Designing an antibody Fv against a DUF1330 protein

The starting design is an antibody Fv set against a helix and neighboring loop of its target, a DUF1330 domain-containing protein from Alphaproteobacteria. All structures and binding effects here are computed, not measured, and may be mistaken.

Target sequence: MAAYVIIMREESIQDQEALAEYMRRAMESPFNPKMKILAFYGASETTEGKAPDGVVIMEFPTMEDAKEWYDSPHYREARKFRHKAAPNRDIFVEGFVMPTA

Starting design: VH: QVQLQQSGAELVRPGTSVKMSCKAAGYTLTYFAIGWIKQRPGHGLEWIGDIAPANGETNYNEKFKVKATLTADTSSVTAYMQLSSLTSEDSAIYYCTRYNFGLFPYWGQGTLVTVSA VL: DIVMTQSPSSLAMSVGQKVTLSCKSSQSLLQSTNSSFISAWYQQKPGQSPKMLVYFFFFAKSGVPDRFIGSGSGTDFTLTISSVQAEDLADYFCQQGHDESSTFGAGTKLELK

Here is the predicted structure of the unmutated complex.
Amino acid sequence: MAAYVIIMREESIQDQEALAEYMRRAMESPFNPKMKILAFYGASETTEGKAPDGVVIMEFPTMEDAKEWYDSPHYREARKFRHKAAPNRDIFVEGFVMPTA
Amino acid sequence: QVQLQQSGAELVRPGTSVKMSCKAAGYTLTYFAIGWIKQRPGHGLEWIGDIAPANGETNYNEKFKVKATLTADTSSVTAYMQLSSLTSEDSAIYYCTRYNFGLFPYWGQGTLVTVSA
Amino acid sequence: DIVMTQSPSSLAMSVGQKVTLSCKSSQSLLQSTNSSFISAWYQQKPGQSPKMLVYFFFFAKSGVPDRFIGSGSGTDFTLTISSVQAEDLADYFCQQGHDESSTFGAGTKLELK
Repeated sequence: MAAYVIIMREESIQDQEALAEYMRRAMESPFNPKMKILAFYGASETTEGKAPDGVVIMEFPTMEDAKEWYDSPHYREARKFRHKAAPNRDIFVEGFVMPTA
Repeated sequence: QVQLQQSGAELVRPGTSVKMSCKAAGYTLTYFAIGWIKQRPGHGLEWIGDIAPANGETNYNEKFKVKATLTADTSSVTAYMQLSSLTSEDSAIYYCTRYNFGLFPYWGQGTLVTVSA
Repeated sequence: DIVMTQSPSSLAMSVGQKVTLSCKSSQSLLQSTNSSFISAWYQQKPGQSPKMLVYFFFFAKSGVPDRFIGSGSGTDFTLTISSVQAEDLADYFCQQGHDESSTFGAGTKLELK
């Protein structure tokens, strides 16, 4: 069952140096063949509620794969800088399997 | 740090095919996506496509979908591009690049292809 | 495809001058979160491969001198060289990677007088 990782930057960047370090580490990260990036801070419109500053959506084959990536040594270090740069919500969501007729 | 090593220059006849390679160097190398870029004098840079060697998934620029074929050998972490039905318009330098987040942070040295009658 | 319109096509400058290179995409990203557009600037010196300098509007790649300053919002992107050096003689290309498709500007040739 697919899993989705949603990273919502809640407010504007508060620490530009931390953001630069995160982006540097992300640009140099190993390729993860299980990760599919569905949205990467693309244009968005918020119709209700508080608008996030930006959104990333990733898809993995399973929840286990998503957590393995998120807690991988490289990403554990990298995400500290993302967290320092701005308030974020990191959300794991289990995929939906439509019941068959 | 990953270094991308491309195969040597090719002098070929029109109507033939050519296959070039792009090998990542390093023992601690993880799999990565490889992009391919064409450069002709006066025509700038053109993205051909990319491939993820780990699973063979490809993405092509529509302009090159018939011209170019991207493949990879995951055991040797080597990507290949084959150009078919060569014409003088295919004379160019072809770069392989590391593809990451829609961008090309690392480039090979280029493979010069000269199509000559 | 998103068309990248780059200006000027060529520019001749003296060492120490400030240079601003411009790039505009044909497809507007109307969201105001300015840090999210997938873009880069590349430098290509004569006889060499392109080298990425700046990405996501603002971020310099490791080892890029501080004089290279990127900026941008929506469809408009700039690369500023605050004090041009002799080794900056090169062609410069902008690029966007939005929607899993990549397009490059036609390039700007920087010449030194």

Numbering is sequential along each chain. H: and L: mark heavy- and light-chain residues, and unprefixed residues belong to the target.

H:Phe101, H:Pro105, L:Met52, L:Tyr55 and L:Phe56 gather around Met27 on the helix, while L:Phe59 covers Leu19, Ala20 and Met23. In the loop, Phe31 rests against H:Ala33 and H:Ala52 and forms a backbone hydrogen bond with H:Tyr31. This design is the current lead, and each round mutates whichever design holds that place.

Round 1, H:Tyr31→Phe/H:Arg98→Asp/L:Phe56→His/L:Phe59→Ser, is predicted to impair binding. The variant cannot be placed reliably, so its contacts are unknown. H:Arg98 had hydrogen-bonded to the Ser29 backbone, and both light-chain phenylalanines had covered Met23. Polar replacements may suit that greasy helix face poorly.

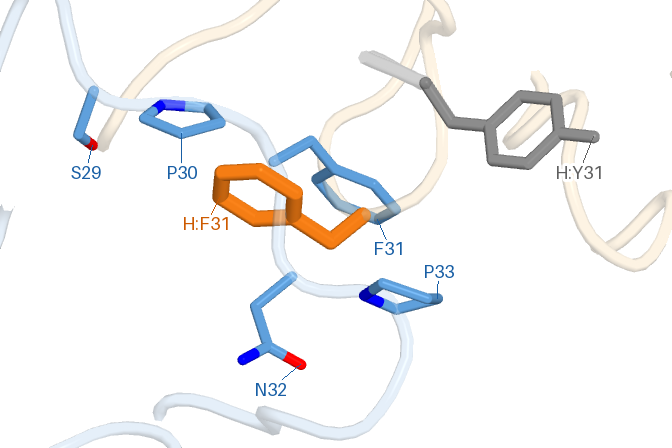
H:Tyr31→Phe, laid onto the earlier pose near Pro30 and Phe31, with the old side chain gray, the new one orange and target residues blue. These views use one predicted model apiece and draw its polar contacts as dashes; the text goes by what most predictions agree on, which may be fewer bonds.

Round 2 tries H:Ala52→Met/H:Asn55→Tyr, and predicted affinity falls. Again no dependable pose emerges. The alanine lay against Phe31 and the asparagine grazed Pro33, so larger side chains may crowd this loop.

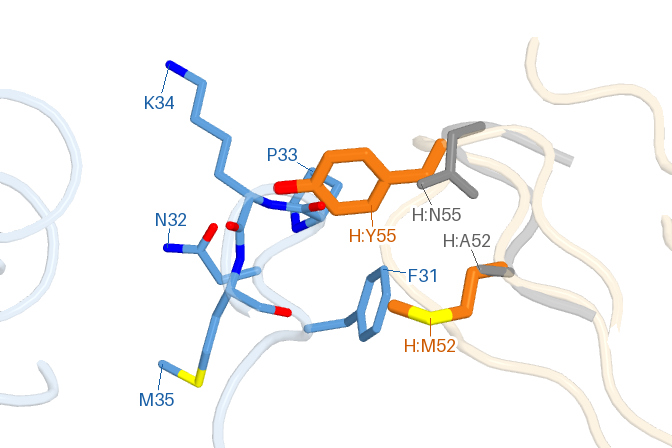
H:Ala52→Met/H:Asn55→Tyr, laid onto the earlier pose near Phe31 and Pro33.

In round 3, L:Leu30→Ser/L:Asn34→Lys brings a predicted gain and becomes the current lead. Neither old residue had a steady contact, and the new lysine only brushes Arg9. Elsewhere, Glu28 gains a salt bridge from H:Arg98 and a hydrogen bond from H:Tyr106, while H:Leu103 meets Met27. Any benefit therefore seems indirect.

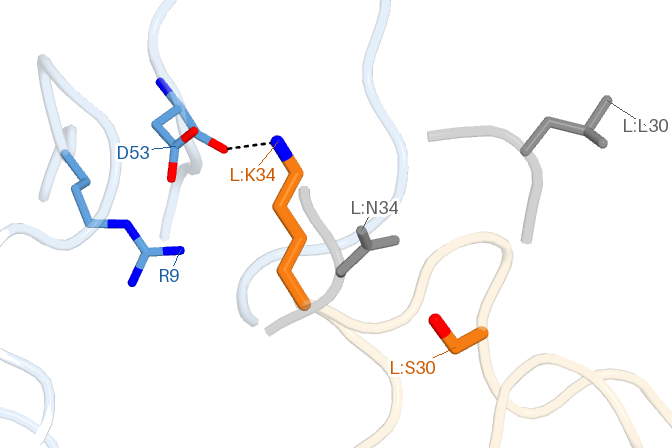
L:Leu30→Ser/L:Asn34→Lys, shown with Arg9 and Asp53.

Round 4, H:Ala33→Thr/H:Arg98→Lys/H:Tyr106→Phe/L:Phe56→Trp, gives a large predicted loss. Its pose is uncertain. The mutations look conservative, but phenylalanine lacks the hydroxyl that could bond to Glu28, and lysine offers fewer hydrogen bonds than arginine. Threonine and tryptophan add bulk beside Phe31 and the helix methionines, respectively. Any of these could contribute.

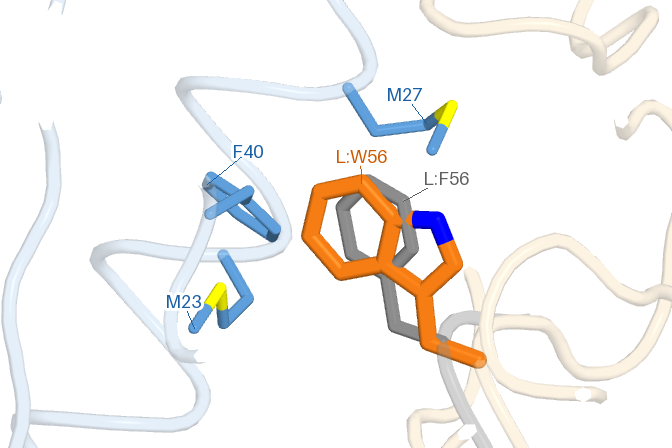
L:Phe56→Trp beside Met23, Met27 and Phe40.

With H:Tyr31→Gly/H:Asn100→Ser/H:Phe101→Ser/L:Ser35→Ile in round 5, predicted affinity drops. No trustworthy pose is available. Losing the H:Phe101 ring, which touched Ala26, Met27 and Ile37, is one plausible cause. Glycine might also loosen the backbone that pairs with Phe31.

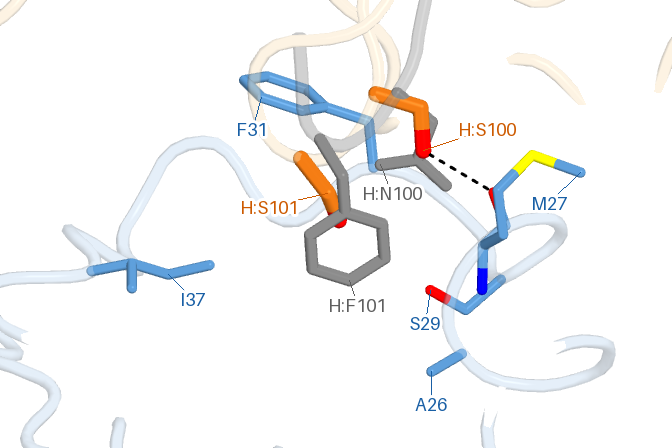
H:Asn100→Ser/H:Phe101→Ser near Ala26, Met27, Ser29 and Ile37.

Round 6, L:Phe37→Tyr/L:Ala60→Arg, leaves predicted binding about level. The tyrosine gives up its predecessor's contact with Phe40, and L:Arg60, like the alanine, finds no steady partner. The Glu28 salt bridge also disappears, suggesting that it is not indispensable. The current lead stays.

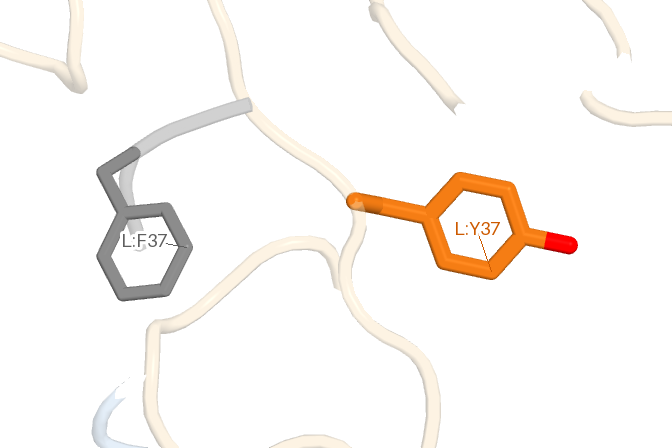
L:Phe37→Tyr, with the old binder laid onto the new pose and no target residue close enough to draw.

Round 7 brings H:Tyr106→Ala/L:Phe37→Asn, with little predicted change. Alanine abandons Glu28, and the salt bridge and the H:Leu103 contact with Met27 go too. Asparagine trades packing against Phe40 for a hydrogen bond to its backbone, which may compensate. Neither mutation is kept.

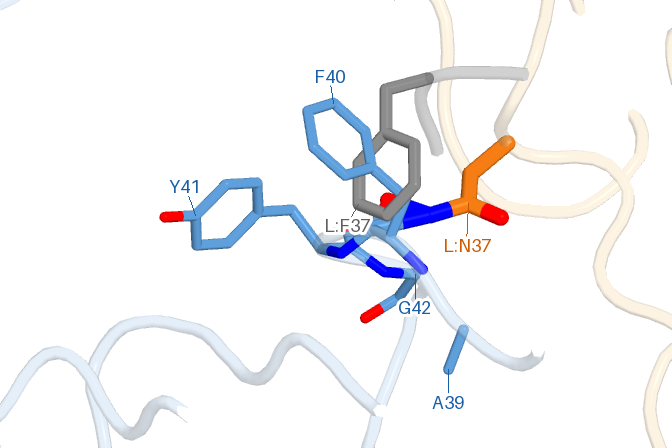
L:Phe37→Asn near Phe40 and Tyr41, with the old binder laid onto the new pose.

In round 8, H:Phe32→Ile/H:Ala52→Lys/H:Tyr99→Glu/H:Pro105→Val is predicted to weaken binding. The variant's position is unresolved. Lysine puts a long, charged side chain where alanine met Phe31, and valine replaces a rigid proline against Met27. Either could be costly, though the other mutations cannot be excluded.

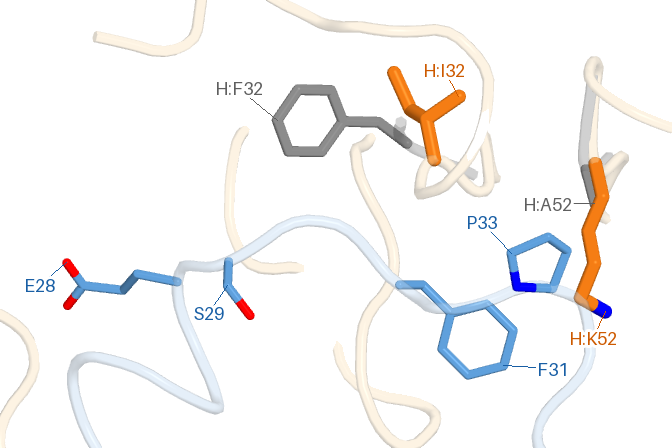
H:Phe32→Ile/H:Ala52→Lys near Glu28, Ser29, Phe31 and Pro33.

Round 9, H:Tyr31→Asp/H:Asn55→Ile/H:Asn100→Ser/L:Ser36→Val, yields a large predicted gain and becomes the current lead. Isoleucine lies against Phe31 and Pro33, where asparagine hardly reached, and valine newly meets Phe40 and Tyr41. Both plausibly help by covering nonpolar surface. Aspartate preserves the Pro30 contact and the backbone bond to Phe31, so these need no aromatic ring. Serine keeps the bond to the Met27 backbone but drops that to Ser29.

Nearby, H:Phe32 settles along Glu28, Ser29 and Pro30, while H:Ala33 leaves Phe31 and H:Phe101 leaves Ile37. No single mutation can take the credit, but H:Ser100, also present in round 5, is evidently tolerable in this combination.

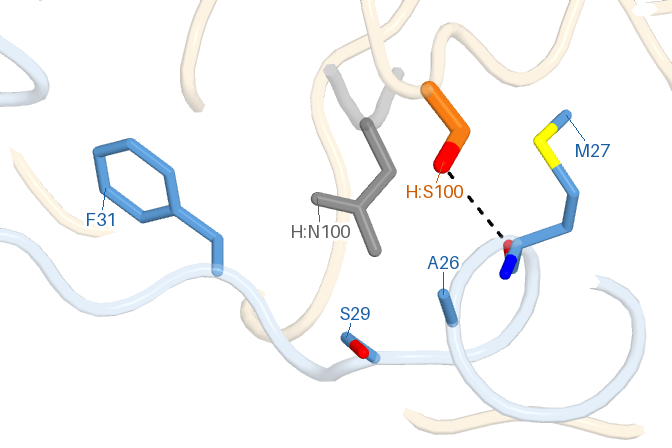
H:Asn100→Ser beside Ala26, Met27, Ser29 and Phe31.

For round 10, H:Thr28→Ala/H:Ala33→Pro is predicted to improve binding, and both mutations are carried forward. Proline restores contact with Phe31, while position H:28 has no steady contact before or after. Proline rings pack well against aromatic ones and stiffen the backbone, making this the likelier contributor.

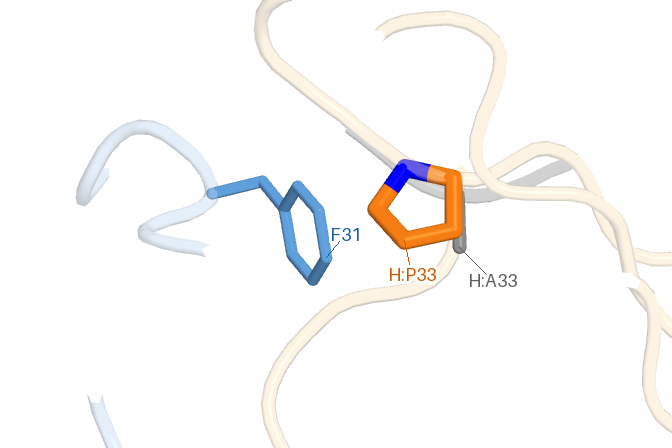
H:Ala33→Pro beside Phe31.

Round 11 tests L:Phe37→Val/L:Phe56→Val, and predicted affinity declines. L:Phe56 had spanned Met23 and Met27, whereas valine only skims Met23. H:Phe101 also loses Met27. Position L:37 has no steady contact in either design and tolerated earlier substitutions, so the shortened side chain at L:56 is the stronger suspect.

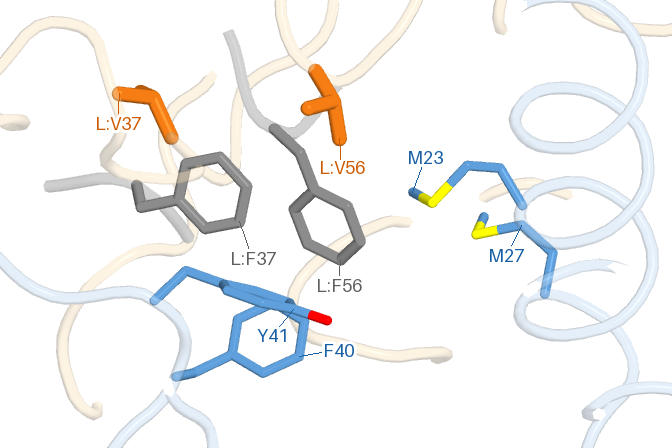
L:Phe37→Val/L:Phe56→Val with Met23, Met27, Phe40 and Tyr41.

After L:Ser32→Asp/L:Thr33→Pro in round 12, predicted affinity holds roughly steady. Neither original residue engaged the target consistently. Aspartate now touches Ala43 and proline stays clear, but this peripheral contact seems to add little. The pair is set aside.

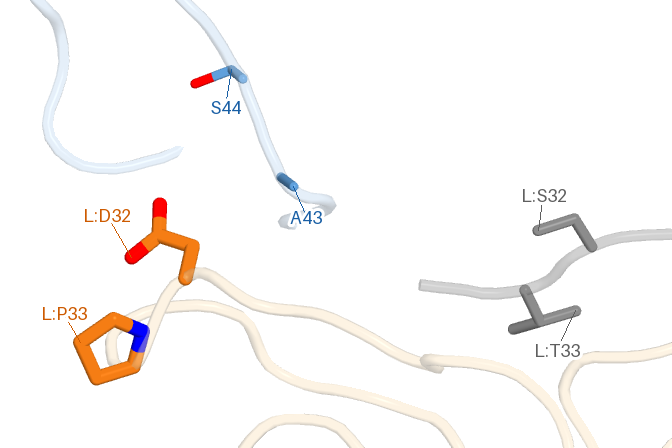
L:Ser32→Asp/L:Thr33→Pro near Ala43 and Ser44, with the old binder laid onto the new pose.

Round 13, L:Ile38→Phe/L:Glu100→Gly, is neutral for predicted binding and is not adopted. Phenylalanine meets Phe40 as isoleucine did, suggesting that either hydrophobic shape serves. Position L:100 remains without a partner, and H:Phe101 loses its Met27 contact.

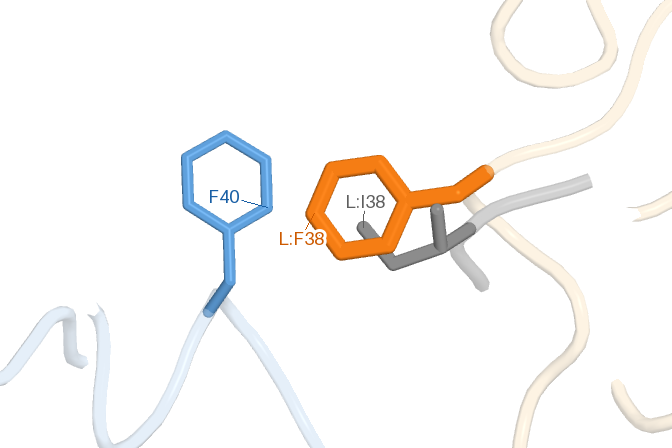
L:Ile38→Phe beside Phe40.

In round 14, H:Ala52→Val/L:Ser39→Val makes no clear difference to predicted affinity. H:Val52 keeps the contact with Phe31, but H:Ile55 loses Phe31 and Pro33, perhaps displaced by the extra bulk. Neither residue at L:39 holds a contact. The current lead is unchanged.

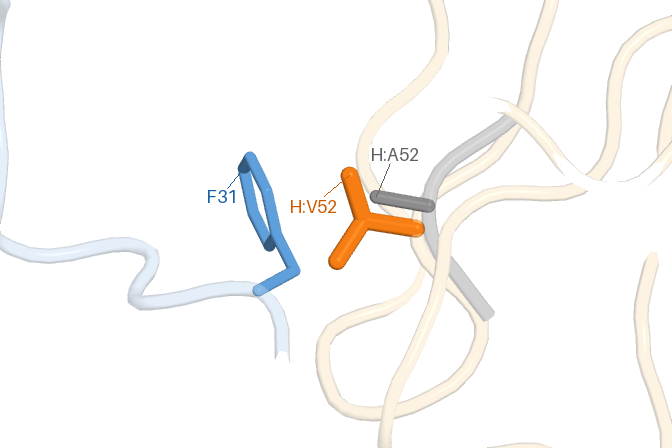
H:Ala52→Val beside Phe31.

Round 15, H:Arg98→Gly/H:Phe101→Asp/L:Tyr55→Phe/L:Phe56→Leu, is predicted to impair binding severely. Glycine forfeits the Glu28 salt bridge, and aspartate loses the ring's contacts with Ala26, Met27 and Phe40. L:Phe55 still covers both methionines but no longer bonds to the Arg24 backbone, while leucine leaves them for Phe40. Other heavy-chain contacts with Met27, Pro30 and Phe31 vanish too. Stripping aromatic cover from Met27 probably accounts for part of the loss.

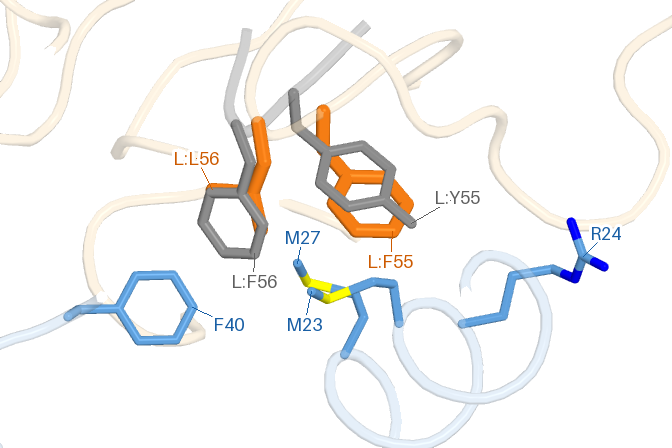
L:Tyr55→Phe/L:Phe56→Leu with Met23, Arg24, Met27 and Phe40.

The best design overall is the one from round 10, which includes the mutations of rounds 3 and 9. Its predicted binding is far better than the start's, and its modelled interface is moderately confident.

Final design: VH: QVQLQQSGAELVRPGTSVKMSCKAAGYALTDFPIGWIKQRPGHGLEWIGDIAPAIGETNYNEKFKVKATLTADTSSVTAYMQLSSLTSEDSAIYYCTRYSFGLFPYWGQGTLVTVSA VL: DIVMTQSPSSLAMSVGQKVTLSCKSSQSLSQSTKSVFISAWYQQKPGQSPKMLVYFFFFAKSGVPDRFIGSGSGTDFTLTISSVQAEDLADYFCQQGHDESSTFGAGTKLELK

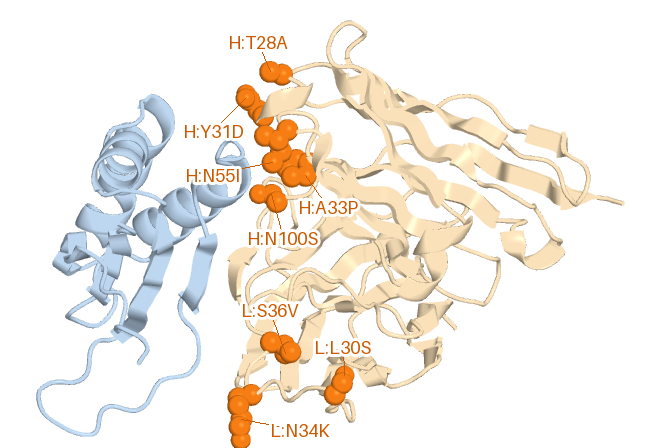
The whole final complex, with the target pale blue, the binder pale orange and side chains that differ from the start as orange spheres.

The predictions favor aromatic cover over the target's helix: H:Phe101, L:Tyr55 and L:Phe56 around Met27, supported by H:Leu103 and H:Pro105, with L:Phe59 against Leu19, Ala20 and Met23. At Phe31 and Pro33 they favor compact nonpolar side chains, namely H:Pro33, H:Ala52 and H:Ile55. Phe40 accepts either isoleucine or phenylalanine at L:38.

Polar groups in the favored design bond to the target's backbone, H:Asp31 at Phe31, H:Ser100 at Met27 and L:Tyr55 at Arg24. H:Arg98 and H:Tyr106 complement Glu28, although those contacts appear less essential. The predictions argue against small or polar residues at H:101, replacing L:Phe56, and long side chains at H:52, with the caution that each was tried only alongside other mutations.